Mutating a minibinder against polynucleotide kinase

The target is polynucleotide kinase: MQAMSKIILCRGIQGSGKTTWAKQWVLEDPEHRVRFNNDDIRNMLGKYWVPSREHLVSDIKKDFIVSAMEFGYDIVVDNMNFNPKEIEYYENLVDSTLGYMNCYSLEYKDFFIPLEVCIERDSKRENPIGEEVIRKTYERYKSIIENV

The starting minibinder: MLEEYLELDPEKVTPAQRVGKDLADLIIDQYLDSAANGKQYEELVEYADREIAQALRDFEESQQ

This is the structural model for those sequences.
């Protein structure tokens, strides 16, 4: 029987606990698990937020994932992951591995905790994003969050 | 321009509007994924407006 590896997509708004969970998950088996995070790349590239450079962040993500798949790692993508076109990318990617040596499946890890908990956690950060922004984010993705 | 496209109903868009809508959604989703959201929004709007306008011009040229 061929071994099945996996890509886990975290989904959740600001303050939902994705990064804490993803880092712990890797630490439980660091020889076979890796984590990707857009913010780490944004910081690595210099100035954190440059809208015209986001295509580079996305390309680096894709290269990271393909490289990790070549070695058979289990992968957690620690981003918000709500955009349907990005979800389609992952679906097509794992489908392309069927019948090959490193076969992959796609899983979701959802962090759809109560909105007010996300706001409370954010308010305690050194550099909070703010309640108004978090509420707007929730409203944008409400149909996904509440239909799971 | 960005906010106009964000408000479009994705099931009732023309082909040209779909080009703009998809790009607007991508840009805003990237912004919300970052710690910059709630900051630098005017810069984002200026960037998004240029990109949407260019994408619509490219679409028009492909239709001739």
């Amino acid at each position: 029987m061929q071994a099945m590896s996996k890509i886990i997509l975290c989904r959740g708004i600001q303050g939902s606990g994705k990064t804490t969970w993803a880092k712990q998950w890797v630490l439980e088996d660091p020889e076979h698990r890796v984590r990707f995070n857009n913010d780490d790349i944004r910081n690595m590239l210099g100035k954190y937020w440059v809208p015209s450079r986001e295509h580079l962040v996305s390309d680096i993500k894709k290269d990271f994932i393909v490289s990790a798949m070549e070695f058979g790692y289990d992968i957690v993508v620690d981003n918000m992951n709500f955009n349907p076109k990005e979800i389609e990318y992952y679906e097509n990617l794992v489908d392309s591995t069927l019948g090959y040596m490193n076969c992959y499946s796609l899983e979701y890890k959802d962090f759809f905790i109560p909105l007010e908990v996300c706001i409370e956690r954010d308010s305690k950060r050194e550099n909070p994003i703010g309640e108004e922004v978090i509420r707007k984010t929730y409203e944008r993705y409400k149909s996904i969050i509440e239909n799971v | 321009m960005l906010e106009e496209y964000l408000e479009l109903d994705p099931e009732k868009v023309t082909p040209a509007q779909r080009v703009g809508k998809d790009l607007a959604d991508l840009i805003i989703d990237q912004y919300l994924d970052s710690a910059a959201n709630g900051k630098q929004y005017e810069e984002l709007v200026e960037y998004a407006d240029r990109e949407i306008a260019q994408a619509l011009r490219d679409f028009e040229e492909s239709q001739q």

Every structure and every effect of a mutation described here is inferred by computation, not measured.

The starting design is the first parent, the best design so far, on which variants are built and against which they are judged. The first variant puts leucine in place of Asp29, a second-helix residue that hydrogen-bonds to the target's Asn83 and Tyr141 and forms a salt bridge with its Arg140. The binder is predicted to fall far below the parent, and no reliable bound arrangement emerges. Leucine is similar in size but has neither charge nor hydrogen-bond acceptors, which probably explains the loss.

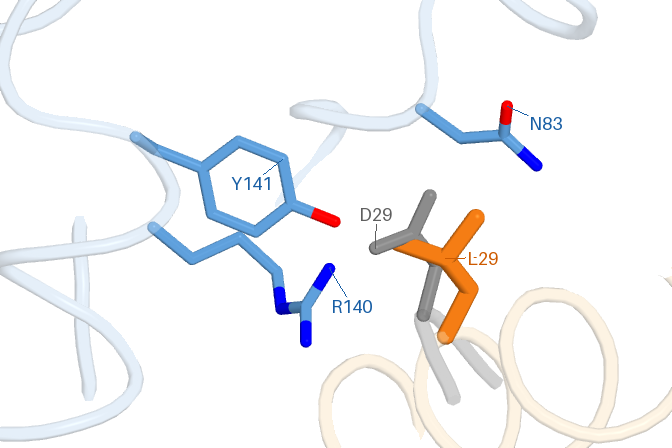
Leucine (orange, new) replaces Asp29 (gray, old) beside the target's Asn83, Arg140 and Tyr141 (blue). These views use one predicted model apiece and draw its polar contacts as dashes; the text goes by what most predictions agree on, which may be fewer bonds.

One helical turn earlier, leucine goes in place of Asp25, which also pairs with the target's Arg140. According to the structural model, this greatly decreases binding and leaves the docking uncertain. Arginine can engage two carboxylates at once, and both seem to matter here.

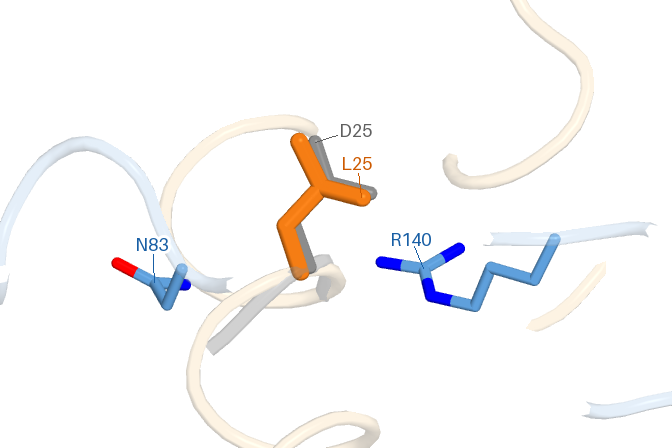
Leucine replaces Asp25 near the target's Asn83 and Arg140, with the variant overlaid on the parent's pose.

If leucine is introduced in place of Ile28, which rests against the same arginine, the predicted verdict is no real change. Leucine keeps that contact, and the binder's Gln40 settles against the target's Trp49. Either hydrophobic shape apparently serves, and the parent stays.

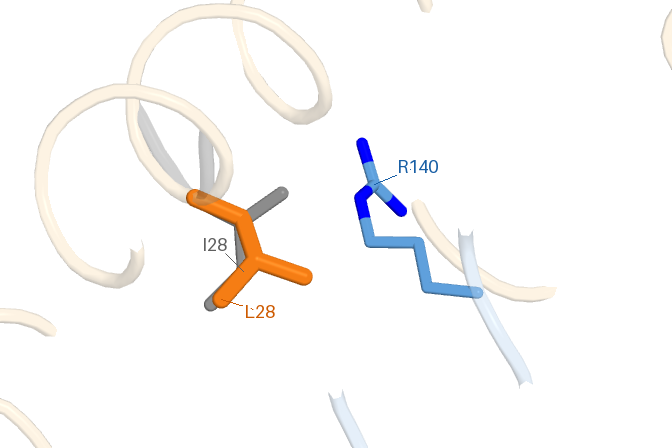
Leucine replaces Ile28 beside the target's Arg140.

The next variant has histidine in place of Leu26, which grazes the target's Asn83 and Glu86, and lysine in place of Tyr31, which lies against its Trp49. The modelled interaction is weakened. Histidine finds no stable partner, while lysine touches the target's Trp49, Pro51 and Glu54 and hydrogen-bonds to the Pro51 backbone. Losing an aromatic ring beside tryptophan may cost something, but the two effects cannot be separated.

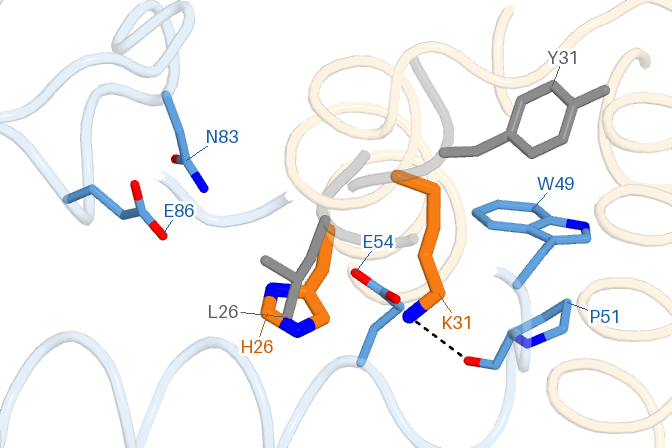
Histidine and lysine replace Leu26 and Tyr31 near the target's Trp49, Pro51, Glu54, Asn83 and Glu86.

Ser34, in the loop after the second helix, nestles against the target's Tyr48 and Trp49, while the third helix's Leu44 just brushes its Trp49 and Pro51. With glutamate in place of Ser34 and methionine in place of Leu44, the binder is predicted to underperform the parent. It has no dependable placement, and either mutation could be responsible.

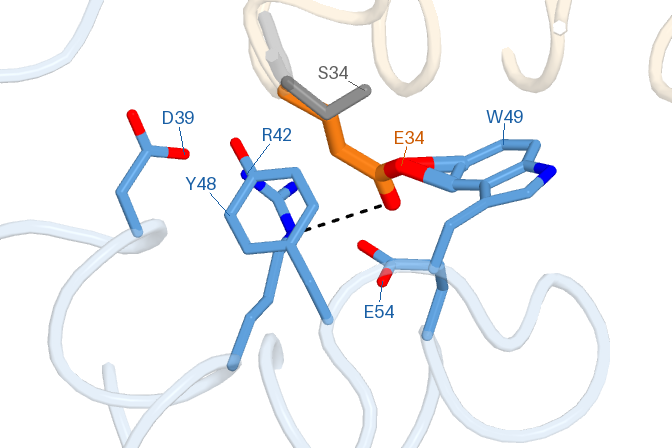
Glutamate replaces Ser34 near the target's Asp39, Arg42, Tyr48, Trp49 and Glu54.

Glutamate in place of Ser34 then appears alone, at the same aromatic patch. According to the model, it decreases binding, again without a settled pose. This mutation is therefore enough to do harm, perhaps because a long, charged side chain fits poorly where serine sat.

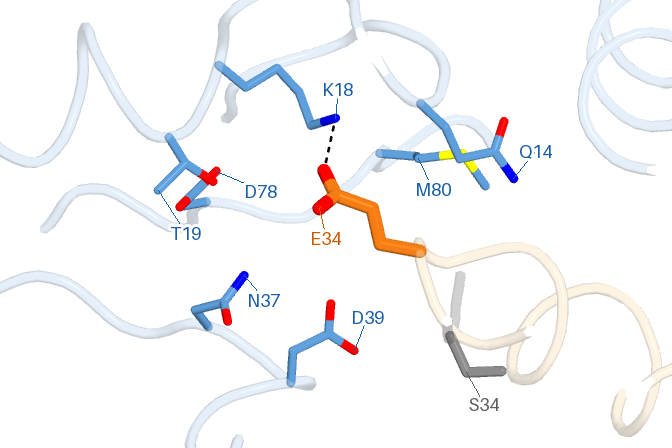
Glutamate replaces Ser34, shown with the target's Gln14, Lys18, Thr19, Asn37, Asp39, Asp78 and Met80.

Leucine in place of Asp29, the partner of the target's Asn83, Arg140 and Tyr141, returns alongside methionine in place of Gln40, a loop residue skimming the target's Trp49. The predicted verdict is impairment. Leucine touches Asn83 and Tyr141 but makes none of aspartate's polar bonds. Methionine lies against the target's Tyr48 and Trp49, with a backbone hydrogen bond to the latter. This may explain why the drop is milder than with leucine alone.

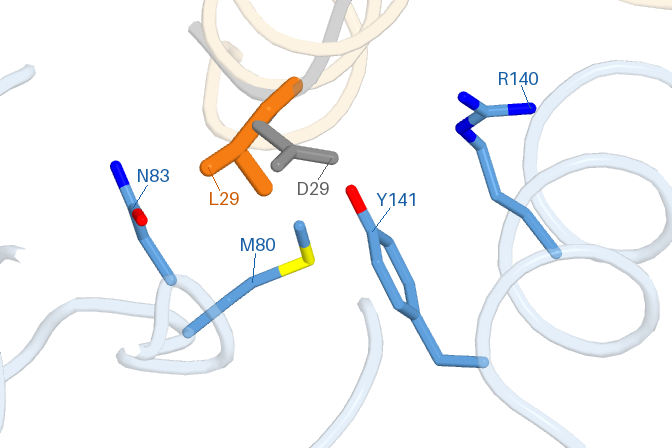
Leucine replaces Asp29 among the target's Met80, Asn83, Arg140 and Tyr141.

In the variant with phenylalanine in place of Ser34, beside the target's Tyr48 and Trp49, the computed interaction is weakened. The ring touches both and reaches the target's Arg42 and Glu54. Some contacts form elsewhere, but the binder's Ala35, Ala36 and Asn37 lose their packing on the target. The extra bulk seems to displace the loop.

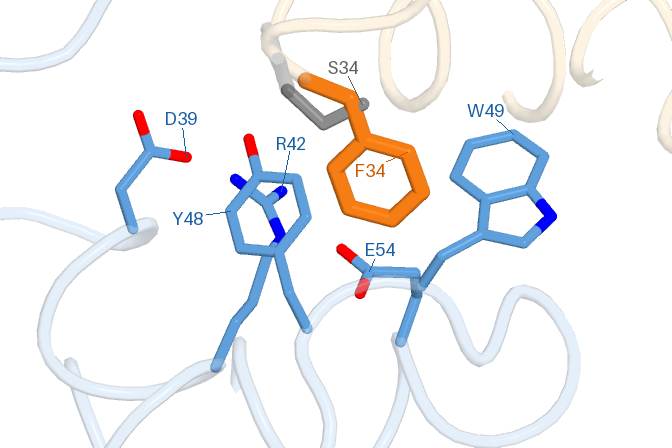
Phenylalanine replaces Ser34 among the target's Asp39, Arg42, Tyr48, Trp49 and Glu54.

With asparagine in place of Ser34, against the same two rings, the binder is expected to bind less well than the parent. Its position on the target becomes uncertain. Acidic, aromatic and neutral polar replacements have now all lost ground, suggesting that serine's small size is what counts.

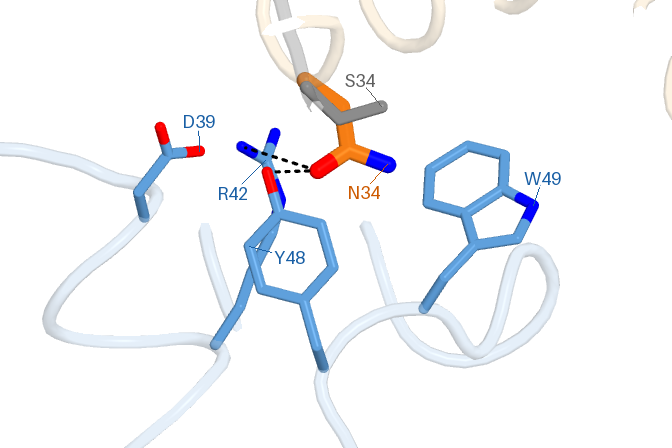
Asparagine replaces Ser34 near the target's Asp39, Arg42, Tyr48 and Trp49.

Arginine in place of Ser34 comes with valine in place of neighbouring Ala35, which touches the target's Tyr48 and hydrogen-bonds to it through the backbone. According to the model, the pair sharply decreases binding, and no trustworthy complex forms. Crowding at position 34 would fit the earlier results, though valine's share is unknown.

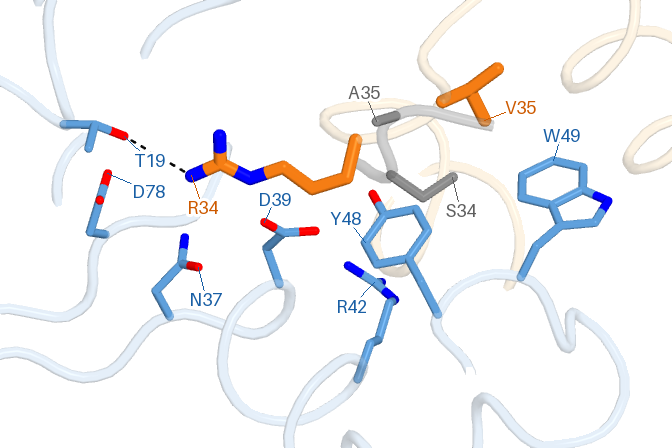
Arginine and valine replace Ser34 and Ala35, shown with the target's Thr19, Asn37, Asp39, Arg42, Tyr48, Trp49 and Asp78.

Asp33, ending the second helix, forms a salt bridge with the target's Arg42 and a hydrogen bond to its Met80 backbone. If valine is introduced in place of Asp33, the predicted verdict is severe impairment. The model cannot place the binder with confidence. Valine's side chain can make neither bond, so a polar anchor is probably lost.

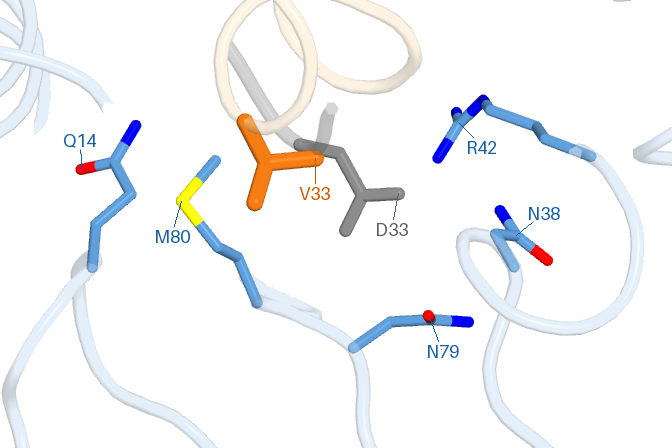
Valine replaces Asp33 among the target's Gln14, Asn38, Arg42, Asn79 and Met80.

Next come tyrosine in place of Ile28, beside the target's Arg140, and glutamate in place of Gln40, at the fringe of its Trp49. The modelled interaction is strengthened, and this variant becomes the parent. Tyrosine lies against Arg140, and glutamate against Trp49. The binder's Asp22 and Leu26 now pack against the target's Lys85 and Asn83 respectively, and the binder's Gln30 gains a hydrogen bond to the target's Glu54. An aromatic ring can pair well with arginine's flat, charged end, but neither mutation can be credited alone.

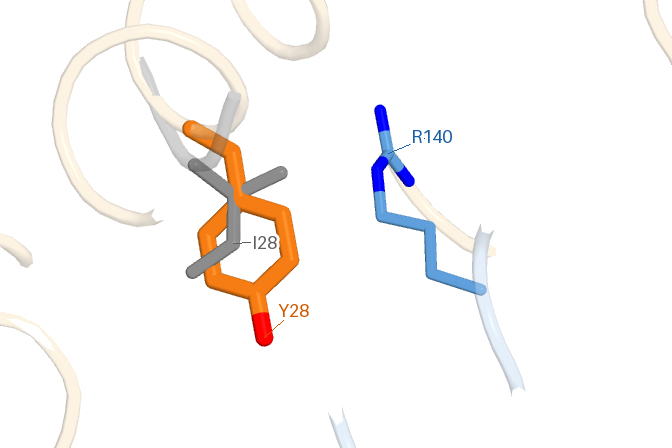
Tyrosine replaces Ile28 beside the target's Arg140.

In this parent's second helix, Gln30 hydrogen-bonds to the target's Glu54 and Ser58, and through its backbone to Arg42. With alanine in place of Gln30, the binder is predicted to trail the parent by a wide margin. Only the backbone bond survives, and the binder's Asn37 lets go of the target's Ile129 and Thr137. Glutamine's reach and polar tip likely help seat the helix.

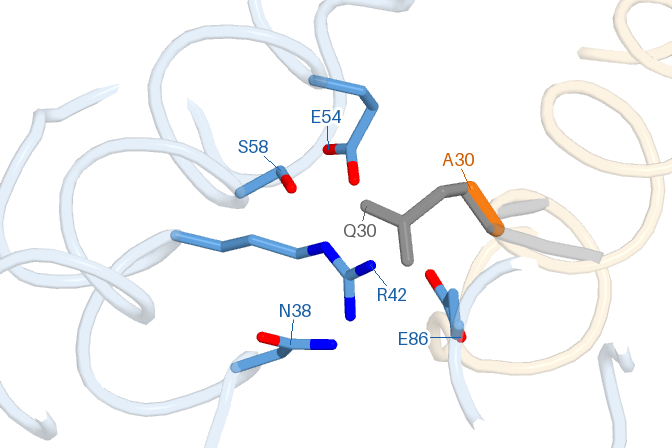
Alanine replaces Gln30 near the target's Asn38, Arg42, Glu54, Ser58 and Glu86.

Glutamate in place of Asp25 and glycine in place of Asp29 alter both salt bridges to the target's Arg140. According to the model, binding decreases greatly, with no convincing pose. Glutamate keeps the charge, whereas glycine removes a carboxylate and tends to destabilize helices. Glycine is the likelier cause, though it is not tested alone.

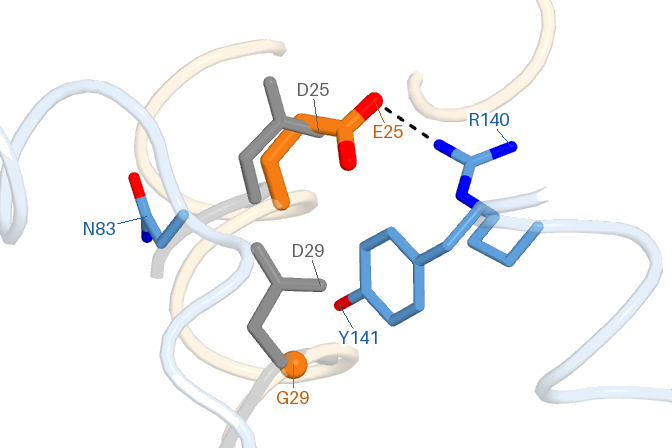
Glutamate and glycine replace Asp25 and Asp29 near the target's Asn83, Arg140 and Tyr141.

If glycine is introduced in place of Ala35, the loop residue holding the target's Tyr48, the predicted verdict is impairment. Glycine hardly meets the ring, the backbone hydrogen bond disappears, and several second-helix contacts go too. Losing the methyl group probably both removes packing and loosens the loop.

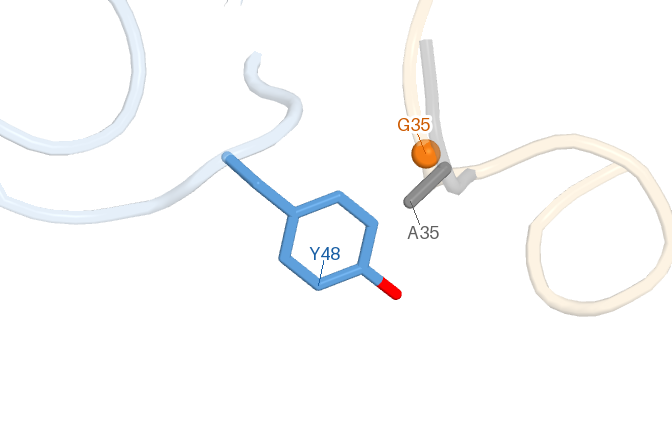
Glycine replaces Ala35 beside the target's Tyr48.

Another variant has phenylalanine in place of Tyr31 and glycine in place of Ala36, two residues that lean on the target's Trp49. The computed interaction is weakened. Phenylalanine retains that contact, but glycine only grazes the target's Val133. The binder's Ala35 releases the target's Tyr48, which bonds to the binder's Ser34 backbone instead. A more flexible loop is a plausible cause, although tyrosine's missing hydroxyl may contribute.

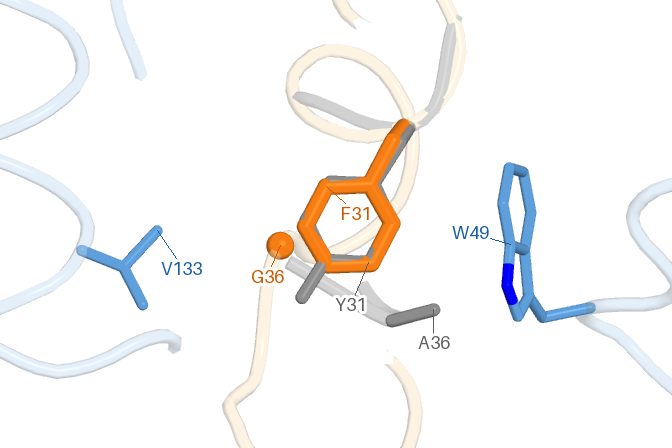
Phenylalanine and glycine replace Tyr31 and Ala36 near the target's Trp49 and Val133, with the parent overlaid on the variant's pose.

Leu32, in the second helix, sits against the target's Arg140 and Tyr141 and makes a backbone hydrogen bond to its Gln14. With isoleucine in place of Leu32, the binder is predicted to perform far worse than the parent. No clear docking remains. Isoleucine branches closer to the backbone, so this site may demand a precise shape, unlike position 28, which accepts either isomer.

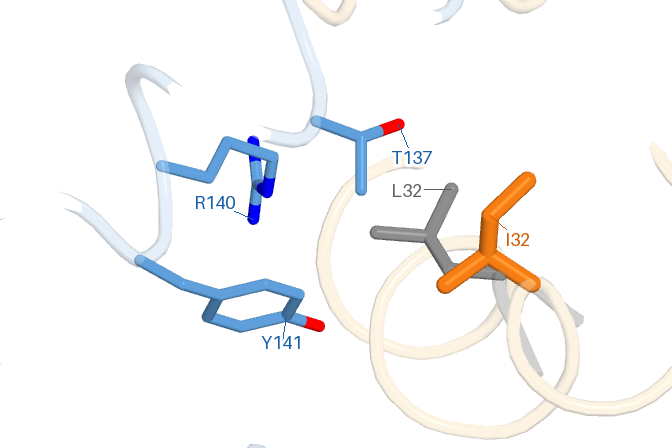
Isoleucine replaces Leu32 near the target's Thr137, Arg140 and Tyr141.

Phenylalanine now goes in place of Leu26, which lies against the target's Asn83 and Glu86. According to the model, this increases binding, and the variant becomes the parent. The ring rests instead against the target's Glu54, His55 and Ser58, while the binder's Asn37 gives up the target's Ile129. A large nonpolar ring seems to cover this helical surface well, whereas the smaller, more polar histidine found no hold.

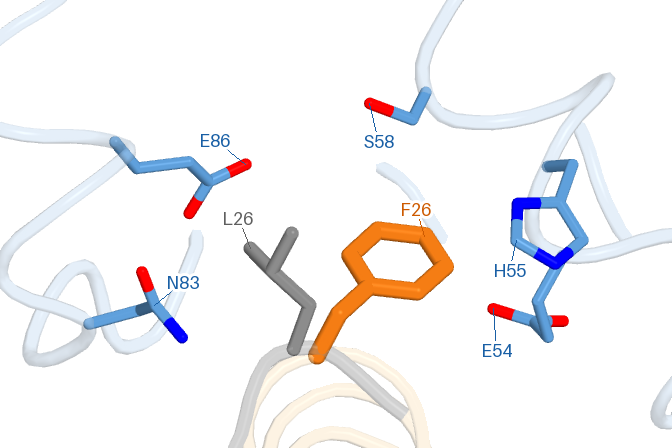
Phenylalanine replaces Leu26 among the target's Glu54, His55, Ser58, Asn83 and Glu86.

If threonine is introduced in place of Ala35, against the target's Tyr48, the predicted verdict is essentially no change. Threonine keeps both the packing and the backbone hydrogen bond, suggesting room for a slightly larger side chain. The binder's Asp33 trades its bonds to the target's Asn38 and Arg42 for a backbone hydrogen bond to Arg42, and the contacts do not explain why this costs so little. The parent is retained.

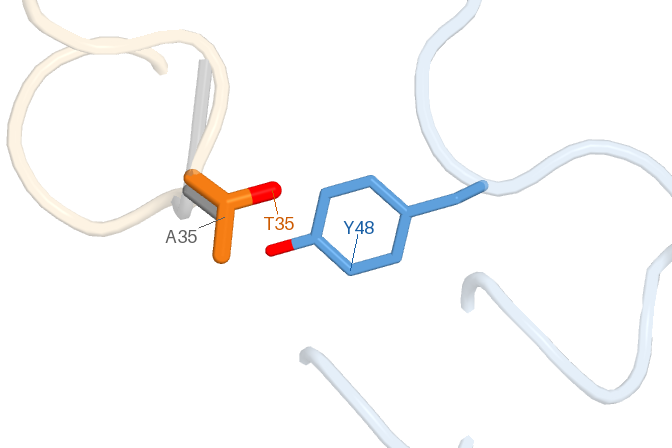
Threonine replaces Ala35 beside the target's Tyr48.

The best design carries phenylalanine in place of Leu26, tyrosine in place of Ile28 and glutamate in place of Gln40. It is predicted to bind far better than the start, with a confidently modelled interface.

Its sequence: MLEEYLELDPEKVTPAQRVGKDLADFIYDQYLDSAANGKEYEELVEYADREIAQALRDFEESQQ

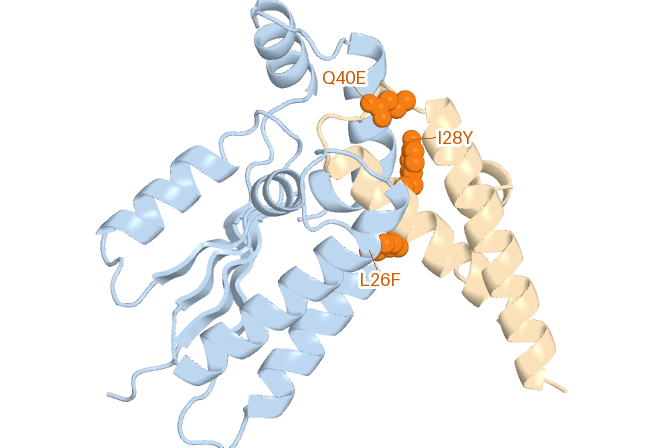
The final complex shows the target in pale blue and the binder in pale orange, with mutated side chains as orange spheres.

Against this target, the predictions favor a binder helix with aspartates at 25 and 29 facing the target's Arg140, another at 33 near its Arg42 and Met80, and glutamine at 30 reaching its Glu54. They favor leucine at 32 against the target's Tyr141 and phenylalanine at 26 beside its His55. Tyrosine at 28 and glutamate at 40 are supported as a pair, and tyrosine at 31 is best left against the target's Trp49.

In the binder loop that meets the target's Tyr48 and Trp49, the predictions favor small side chains: serine at 34, alanine or threonine at 35, and probably alanine at 36. They disfavor stripping the polar groups from the helix's anchors, isoleucine at 32, anything larger than serine at 34, and glycine in this stretch of loop.